Designing a minibinder against a DUF1579 domain-containing protein

The starting design is a 72-residue minibinder that rests a helix and a strand against a DUF1579 domain-containing protein from Acidobacteriota. All structures here are computer models, and every effect on binding is estimated from them rather than measured.

Target sequence, possibly one domain of the protein: MRTRMVVSLLAVLTCVGGPLNSATQPATPNPIDQLAWMMGGKWTAEGDKGPDGKPFYVESRFSWADNHQGLKFTTWFLTDGKLVPVYSGMYAWHPAKKKFTFLYTDDRGALTEGGAVWNGNHLEQEFQIVGVDGVAHTFRSTIVRTGEDDYDWNVQHQDKSGAWVVMFGLKYNRKPV

Starting binder sequence: MNEKQREKFKELLKQIGYREPYEKGDYGVAISEEEGNTIYIVRDSDIFKFKLKEDKSKEEIREIVNLLKLFL

Structure prediction before any mutation:
């Protein structure tokens, strides 16, 4: 059976409507590029002002892995006037689960690993933090893109009733490096 | 808790109205009655402030403190 006969039959059926879905559909993008909006500049956040009139300050930066199949990040806290690296990790696409996976360490040796799903302007995450005592704690979080240079991060824990409730959040703004 | 953390924690106690200050592990922790449902955690020289949306029991607040420390 030649391709010609199949193409002729398909061309007749597909020419009835508007643009052909298979002919006009964009190429399948690399899934990691769904997170490309996080690239560029630095992301900064401040907590509420403490009793000394100063908020805590957090700074995050994202970079592509050399093979463009991962999005690396580092997070710093401002401590005694100096940016100190606290988190270091990476997002990657899980081709079997059809979702992102991520892992990061903190400056005390805790390990975090979890999964994330991008949906519209939301990155919905579920993850475990394992401290050096080996005890795992499960959390959920959302990253909601609220503008070109803005996103909100909210972290949830599971209370005694089994309900997921927000524990804290940060508002991030993009700044020049 | 090291000496720098202890000094920062003492300063925090002077600046806010306390009802239930305590130390736990390597962190200084205070709960502000005046600000209602507000948790302060001191790590090194940093003060982290978390305001809870609803009233919580002392047991619930201590659980939340232990979870918050995992991000600090």
């Amino acid at each position: 059976m030649r391709t010609r006969m199949v193409v002729s039959l398909l061309a007749v059926l597909t020419c009835v409507g508007g643009p052909l879905n298979s002919a006009t559909q964009p190429a399948t993008p690399n899934p990691i590029d769904q997170l490309a909006w996080m690239m560029g500049g630095k992301w900064t956040a401040e907590g509420d002002k403490g009793p000394d009139g100063k908020p805590f300050y957090v700074e995050s930066r994202f970079s592509w892995a050399d093979n463009h199949q991962g999005l690396k990040f580092t997070t710093w806290f401002l401590t005694d006037g100096k940016l100190v690296p606290v988190y270091s990790g990476m997002y990657a696409w899980h081709p079997a689960k059809k979702k992102f996976t991520f892992l990061y360490t903190d400056d005390r040796g805790a390990l975090t690993e979890g999964g994330a799903v991008w949906n519209g302007n939301h990155l919905e995450q579920e993850f475990q933090i394992v401290g050096v005592d080996g005890v795992a704690h499960t959390f959920r979080s959302t990253i909601v893109r609220t503008g070109e240079d803005d996103y909100d991060w909210n972290v949830q824990h599971q209370d005694k009733s089994g309900a997921w409730v927000v524990m804290f959040g940060l508002k991030y703004n993009r700044k020049p490096v | 808790m090291n000496e720098k953390q202890r000094e920062k924690f003492k300063e925090l106690l002077k600046q806010i109205g306390y009802r239930e200050p305590y130390e736990k592990g390597d962190y200084g922790v205070a709960i502000s009655e005046e600000e209602g449902n507000t948790i302060y955690i001191v790590r090194d020289s940093d003060i982290f402030k978390f305001k809870l949306k609803e009233d919580k029991s002392k047991e619930e607040i201590r659980e939340i403190v232990n979870l918050l420390k995992l991000f600090l």

The binder's second helix lays L67, L68, L70 and F71 on a largely hydrophobic face of the target's strands, where F71 touches target F127, I129, F139, W153, V155, M167 and F168. Along the binder's fourth strand, D46 hydrogen bonds to target T79, F48 meets target F56 and F77, and F50 meets target F168. Binder L12, Q15, I16 and Y40 gather around P51 in a target loop. Each step below mutates the best design so far, beginning with this one.

Binding after Y27F+L68F+F71I is predicted to be far worse than that of the starting design. The mutations remove the hydroxyl from binder Y27, which hydrogen bonded to target R108, and reshape two side chains that lay against target M167 and F168. The model finds no reliable placement for the binder, so the new contacts cannot be read.

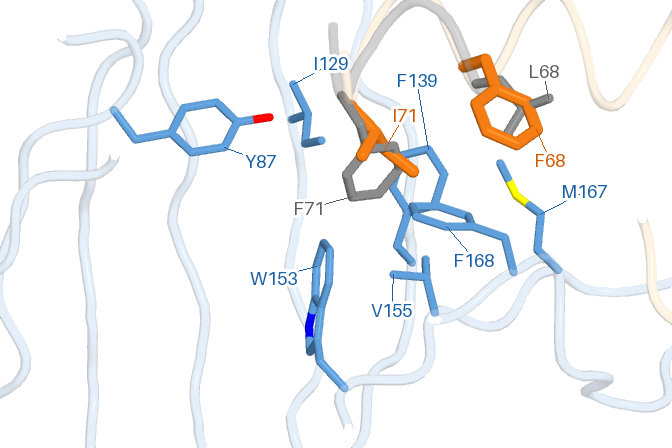
Binder F71I and L68F near target F139, W153, M167 and F168, with old side chains in gray, new ones in orange and target residues in blue. The close-ups each come from a single predicted structure, whose polar contacts are dashed; the description keeps to bonds found in a majority of the models.

If the binder undergoes D46N+K58I+K69A, its complex is expected to form more readily, and this becomes the best design so far. Binder N46 keeps the hydrogen bond to target T79 and adds one to the backbone of target L78, plausibly because an amide can donate a hydrogen bond where a carboxylate cannot. Binder S45 and E63 gain polar contacts with target D80 and K160, while binder Y27 and R43 lose theirs with target R108 and D107. Positions 58 and 69 make no lasting contact, but may share the credit.

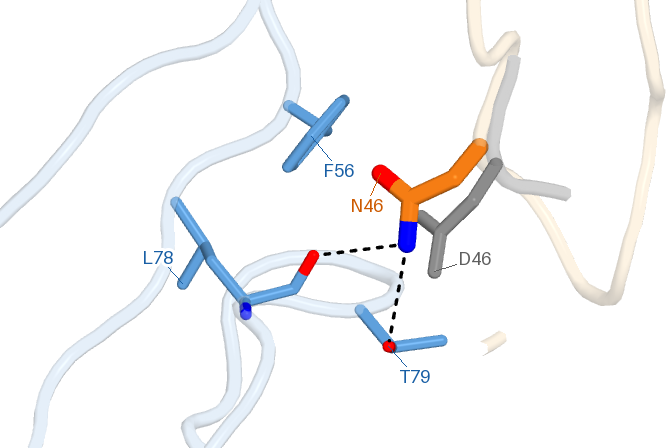
Binder D46N beside target F56, L78 and T79.

Following Q15L+T38V+I47V, the target is predicted to be bound about as well as before, and the mutations are not kept. Binder L15 leans on target D52, which glutamine only brushed. Position 38 stays clear of the target, and valine at 47 grazes target P51 much as isoleucine did.

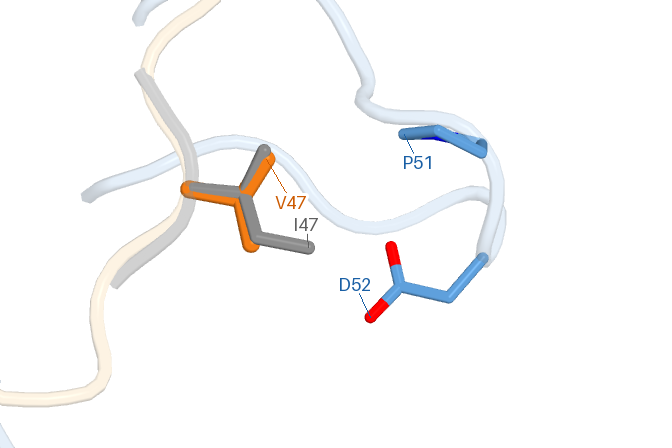
Binder I47V near target P51 and D52.

Modelled binding after Q15K+S45L+F48Q is worse than that of the best design so far. Binder K15 rests on target P51, but L45 cannot make serine's hydrogen bonds to target D80. Binder Q48 still touches target F56 yet gives up the phenylalanine's contact with target F77. Either loss could explain the decline.

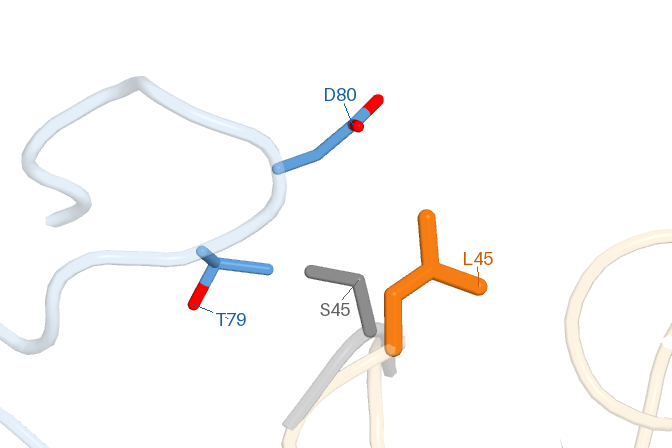
Binder S45L beside target T79 and D80.

With G17D+K49V+I64K, the complex is expected to form about as readily as before, so the design stays as it is. Valine at binder position 49 lies against target D48 as lysine did, suggesting that the positive charge there matters little. Binder position 17 remains off the interface and position 64 at its fringe.

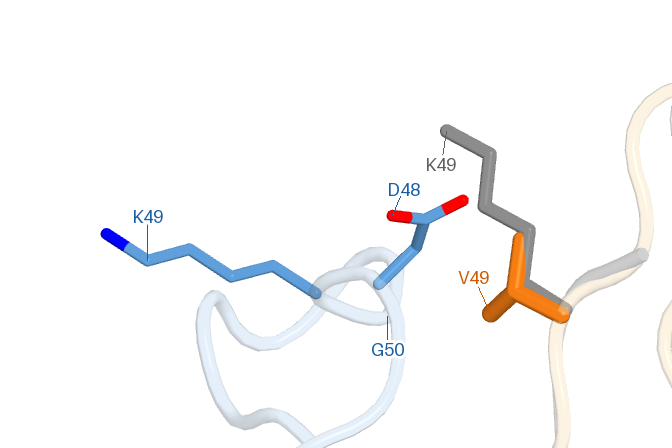
Binder K49V beside target D48, K49 and G50.

Following L12A+K49F+L67M, the target is predicted to be bound far worse. Alanine at binder position 12 no longer reaches target P51, and the salt bridge from binder E63 to target K160 disappears. Binder F49 spreads along the target loop from D48 to P51, and M67 keeps leucine's neighbors, target H137, F139, H157 and M167. Touching more of the target evidently does not ensure a better fit.

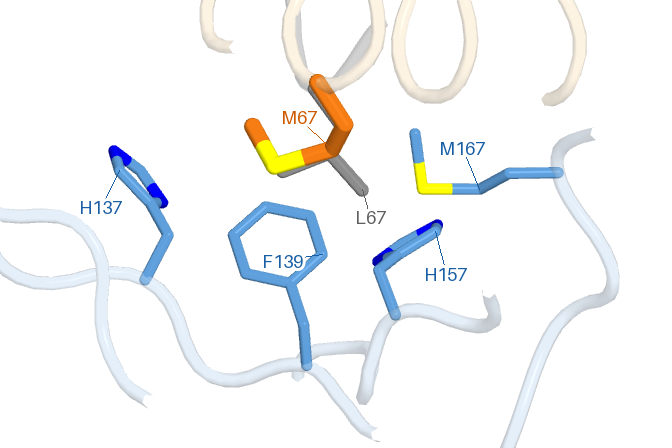
Binder L67M among target H137, F139, H157 and M167.

Computed binding after Q15K+D26E+R43K is on par with that of the best design so far, which is retained. Binder E26 preserves the salt bridge to target R108, while K43, like the arginine it replaces, holds a positive charge near that same residue. These swaps conserve charge and change little. Q15K appears here without a penalty, which points toward S45L or F48Q as the cause of the earlier decline.

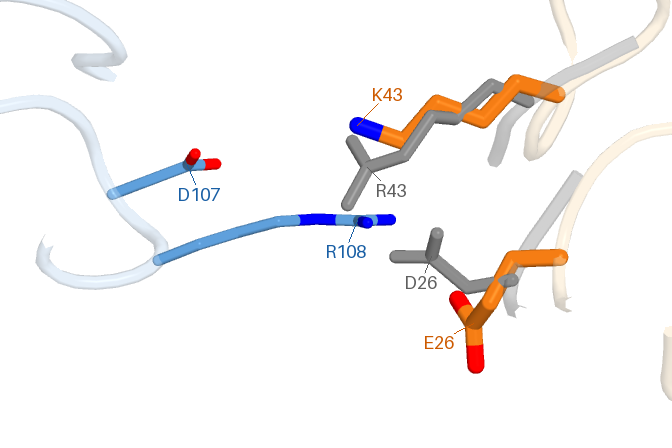
Binder R43K and D26E near target D107 and R108.

If the binder undergoes F50Y+L67I+L72M, its complex is expected to form far less readily. Binder Y50 leaves target F168 for M167 and hydrogen bonds to the backbone of target V166, and the backbone of binder M72 bonds to target R108. Binder I67 keeps the same neighbors despite its different branching. Meanwhile binder L12 and I16 lose target P51 and binder N46 loses target L78, so the new bonds may come at the expense of the fit elsewhere.

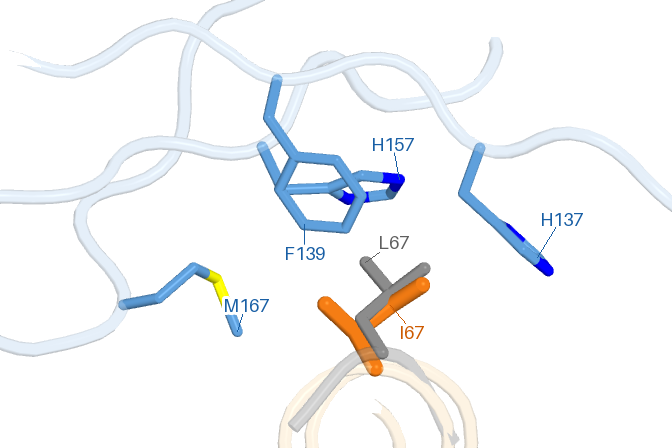
Binder L67I among target H137, F139, H157 and M167.

Following N46V+K53L+F71W, the target is predicted to be bound less well. Binder V46 touches target F56 and T79 but has no amide for hydrogen bonding, and neighboring S45 also loses its bonds to target D80. The larger ring of binder W71 retains most of phenylalanine's partners, apart from target M167. Position 53 stays out of contact.

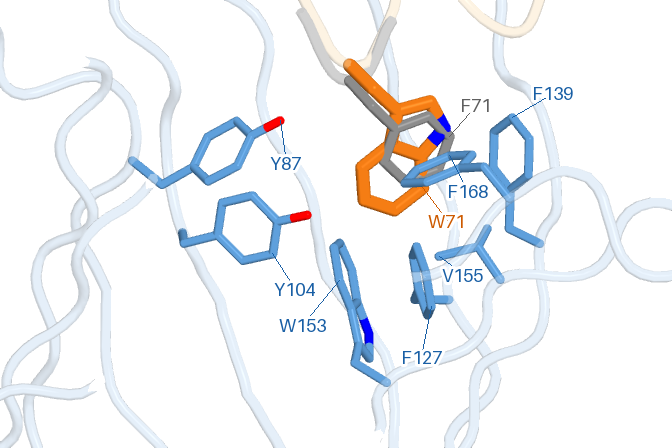
Binder F71W among target Y87, F127, F139, W153, V155 and F168.

Binding after N46D+K53P+K56F is predicted to be far worse than that of the best design so far. Restoring aspartate at binder position 46 removes the bond to the backbone of target L78, and binder S45 loses its bond to the backbone of target D80. This mirrors the gains seen with asparagine. The two binder loop mutations hardly touch the target, however, and could do harm through the binder's own shape.

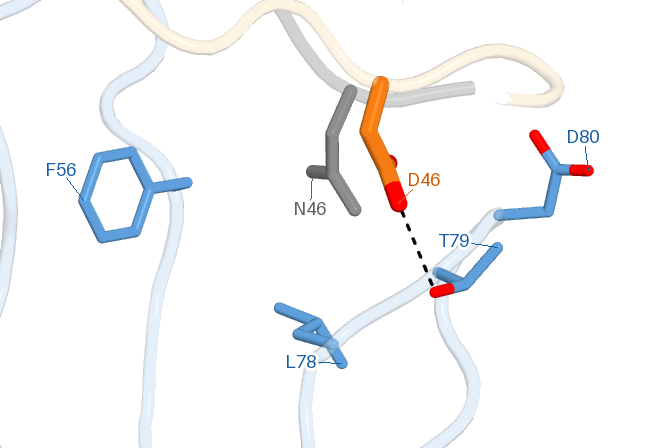
Binder N46D beside target L78, T79 and D80.

With Q15I+D26W+L67F, the complex is expected to form far less readily. Binder W26 forfeits the salt bridge to target R108, and I15 makes no lasting contact. Binder F67 leaves target H137 and H157 for W153, V155 and F168, which are partners of binder F71. The binder shifts, and its L12 and I16 come away from target P51, perhaps because the helix must move to accommodate another ring.

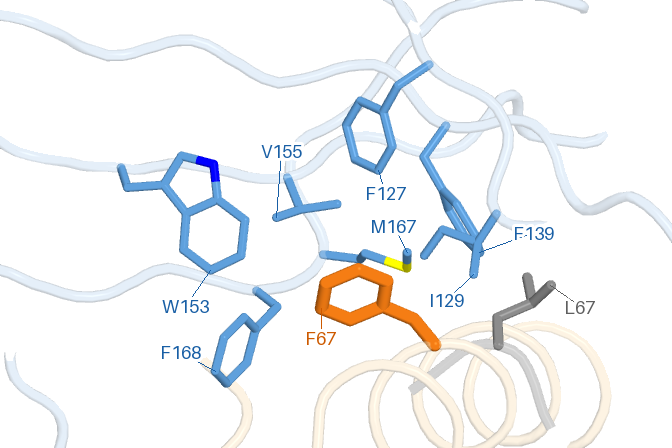
Binder L67F among target F139, W153, V155, M167 and F168.

Following R43K+F50A+L67A, modelled binding to the target is far weaker. Binder A50 loses target F168, and A67 keeps only target F139. Binder L70 and F71 also lose some of their packing. Since R43K was tolerated earlier, the likely cause is the hydrophobic bulk removed by the two alanines.

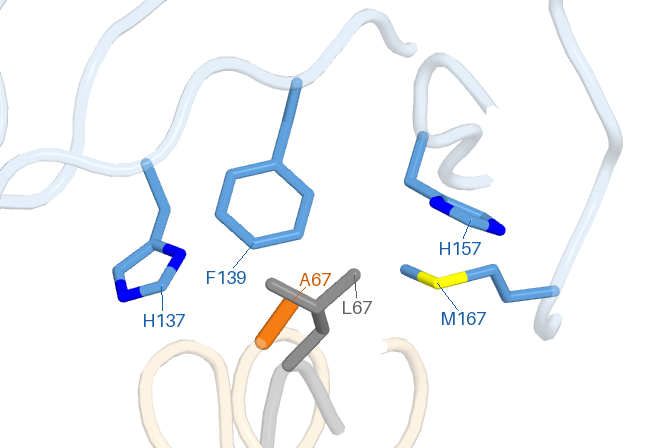
Binder L67A near target H137, F139, H157 and M167.

Predicted binding after K49Y+I64M+F71L is far worse than that of the best design so far. Binder Y49 stays on target D48, and M64 gains target M167. Leucine at binder position 71, though, no longer reaches target F127, I129 or W153. It seems too small to fill the ring's place, and regained polar contacts with target D107 and R108 do not compensate.

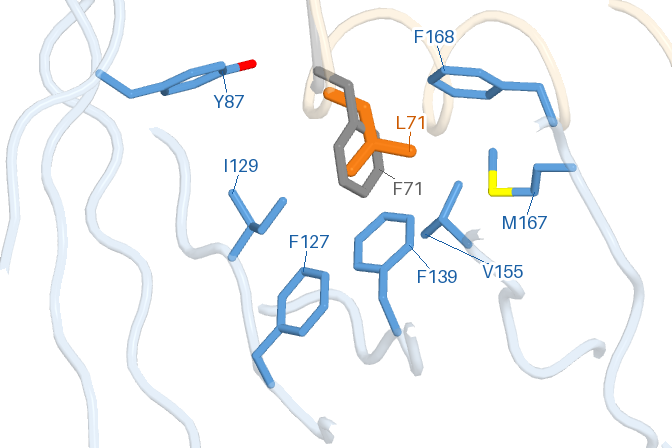
Binder F71L near target F127, I129, F139, V155, M167 and F168.

If the binder undergoes L12T+L67K+F71W, its complex is expected to form less readily. Binder T12 loses target P51, and W71 again misses target M167. Binder K67 lays its chain along target F139 and M167 and hydrogen bonds to target H157 and the backbone of Q158, which may offset the cost of placing a charge there. The binder also shifts, separating its F48 from target F77.

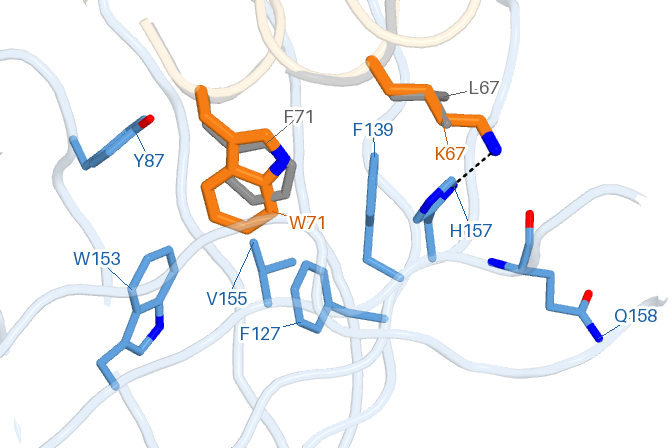
Binder F71W and L67K near target F139, W153, H157 and Q158.

Following Q15L+I47Q+L68Y, the target is predicted to be bound less well. Binder Q47 and Y68 hydrogen bond to the backbones of target K49 and M167, respectively, while L15 is out of contact. But the binder moves, and its L12, I16 and Y40 all leave target P51. Once more, added hydrogen bonds appear to be a poor trade for the packing around this proline.

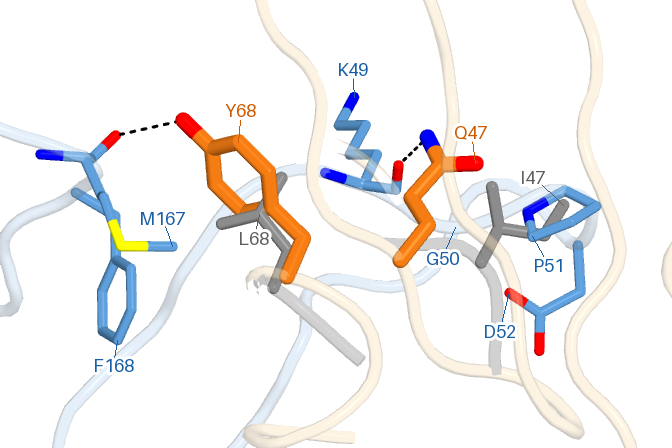
Binder I47Q and L68Y near target K49, G50, P51, M167 and F168.

Computed binding after D44E+L67V+F71I is far worse than that of the best design so far. Binder E44 reaches target T79, but V67 loses target H137, and the side chain of I71 packs only against target F139 and F168. Shrinking both helix residues probably leaves the hydrophobic face poorly covered.

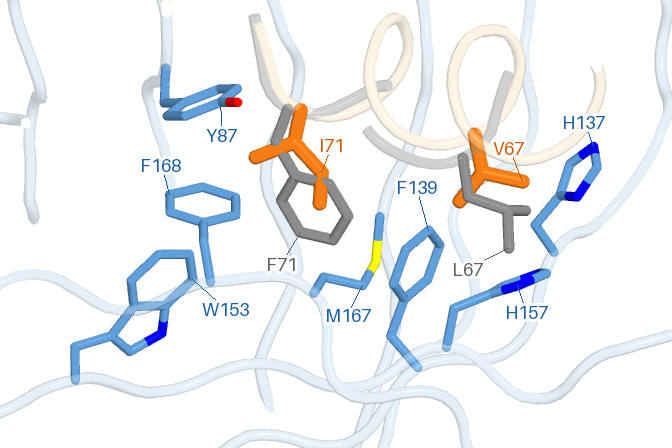
Binder F71I and L67V near target H137, F139, W153 and F168.

With Y40P+F48Y+L72N, the complex is expected to form far less readily. Binder Y40 had rested on target P51, F48 on target F56 and F77, and L72 lightly on target F77 and Y87. The model cannot place this variant with confidence, so contacts offer no explanation. Proline lacks a backbone NH and may disrupt the binder strand that holds position 40.

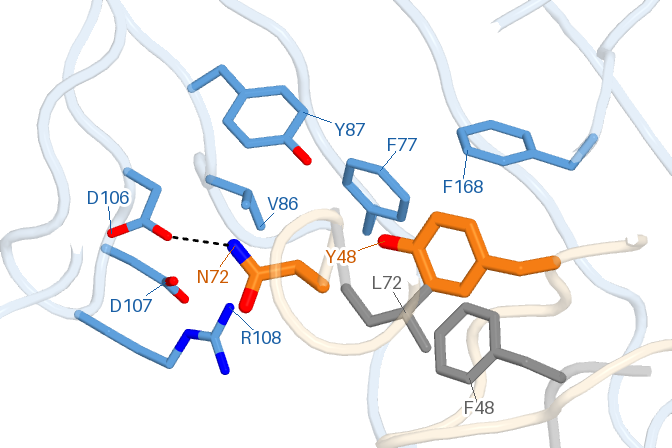
Binder L72N and F48Y near target F77, Y87, R108 and F168.

Following Q5T+G28A+I47V, the target is predicted to be bound better, and these mutations are kept. Binder T5 and A28 make no lasting contact, and V47 only grazes target F56, so the contacts do not account for the gain. Replacing glycine might steady the binder's second strand, but no variant tests this alone.

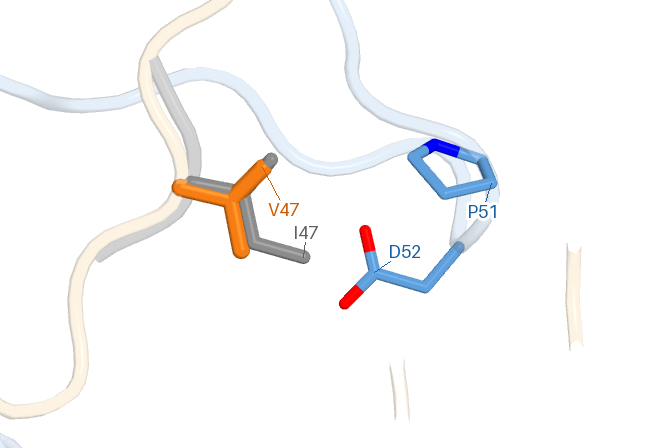
Binder I47V near target P51 and D52.

This is the best design overall, combining D46N+K58I+K69A with Q5T+G28A+I47V. Its interface is modelled with confidence, and it is predicted to bind far better than the starting design.

Final binder sequence: MNEKTREKFKELLKQIGYREPYEKGDYAVAISEEEGNTIYIVRDSNVFKFKLKEDKSIEEIREIVNLLALFL

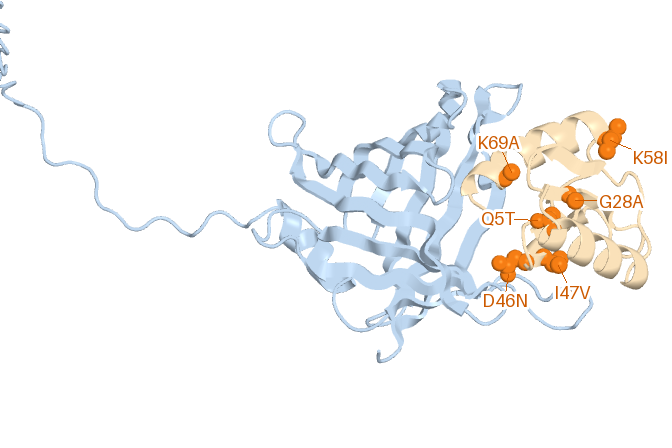
The final complex, with the target in pale blue, the binder in pale orange and side chains that differ from the start as orange spheres.

The predictions favor a binder that covers the target's hydrophobic strands with closely fitting side chains. Binder position 71 does best as phenylalanine, reaching target F127, F139, W153 and their neighbors; variants with tryptophan fall back, and those with leucine or isoleucine fall further. Position 67 does best as leucine against target H137, F139, H157 and M167, supported by binder L68 and L70. Binder F48 and F50 supply aromatic packing, and L12, I16 and Y40 enclose target P51. Along the target's L78 to D80, the models favor small polar side chains, with serine at binder position 45 and asparagine at 46.

Because mutations were always tested in groups, these preferences are inferences. They argue against shrinking the hydrophobic anchors, putting proline in a binder strand, or gaining hydrogen bonds at the cost of packing on target P51. Peripheral binder positions such as 15 and 64, and charge-preserving swaps near target R108, appear to leave more freedom.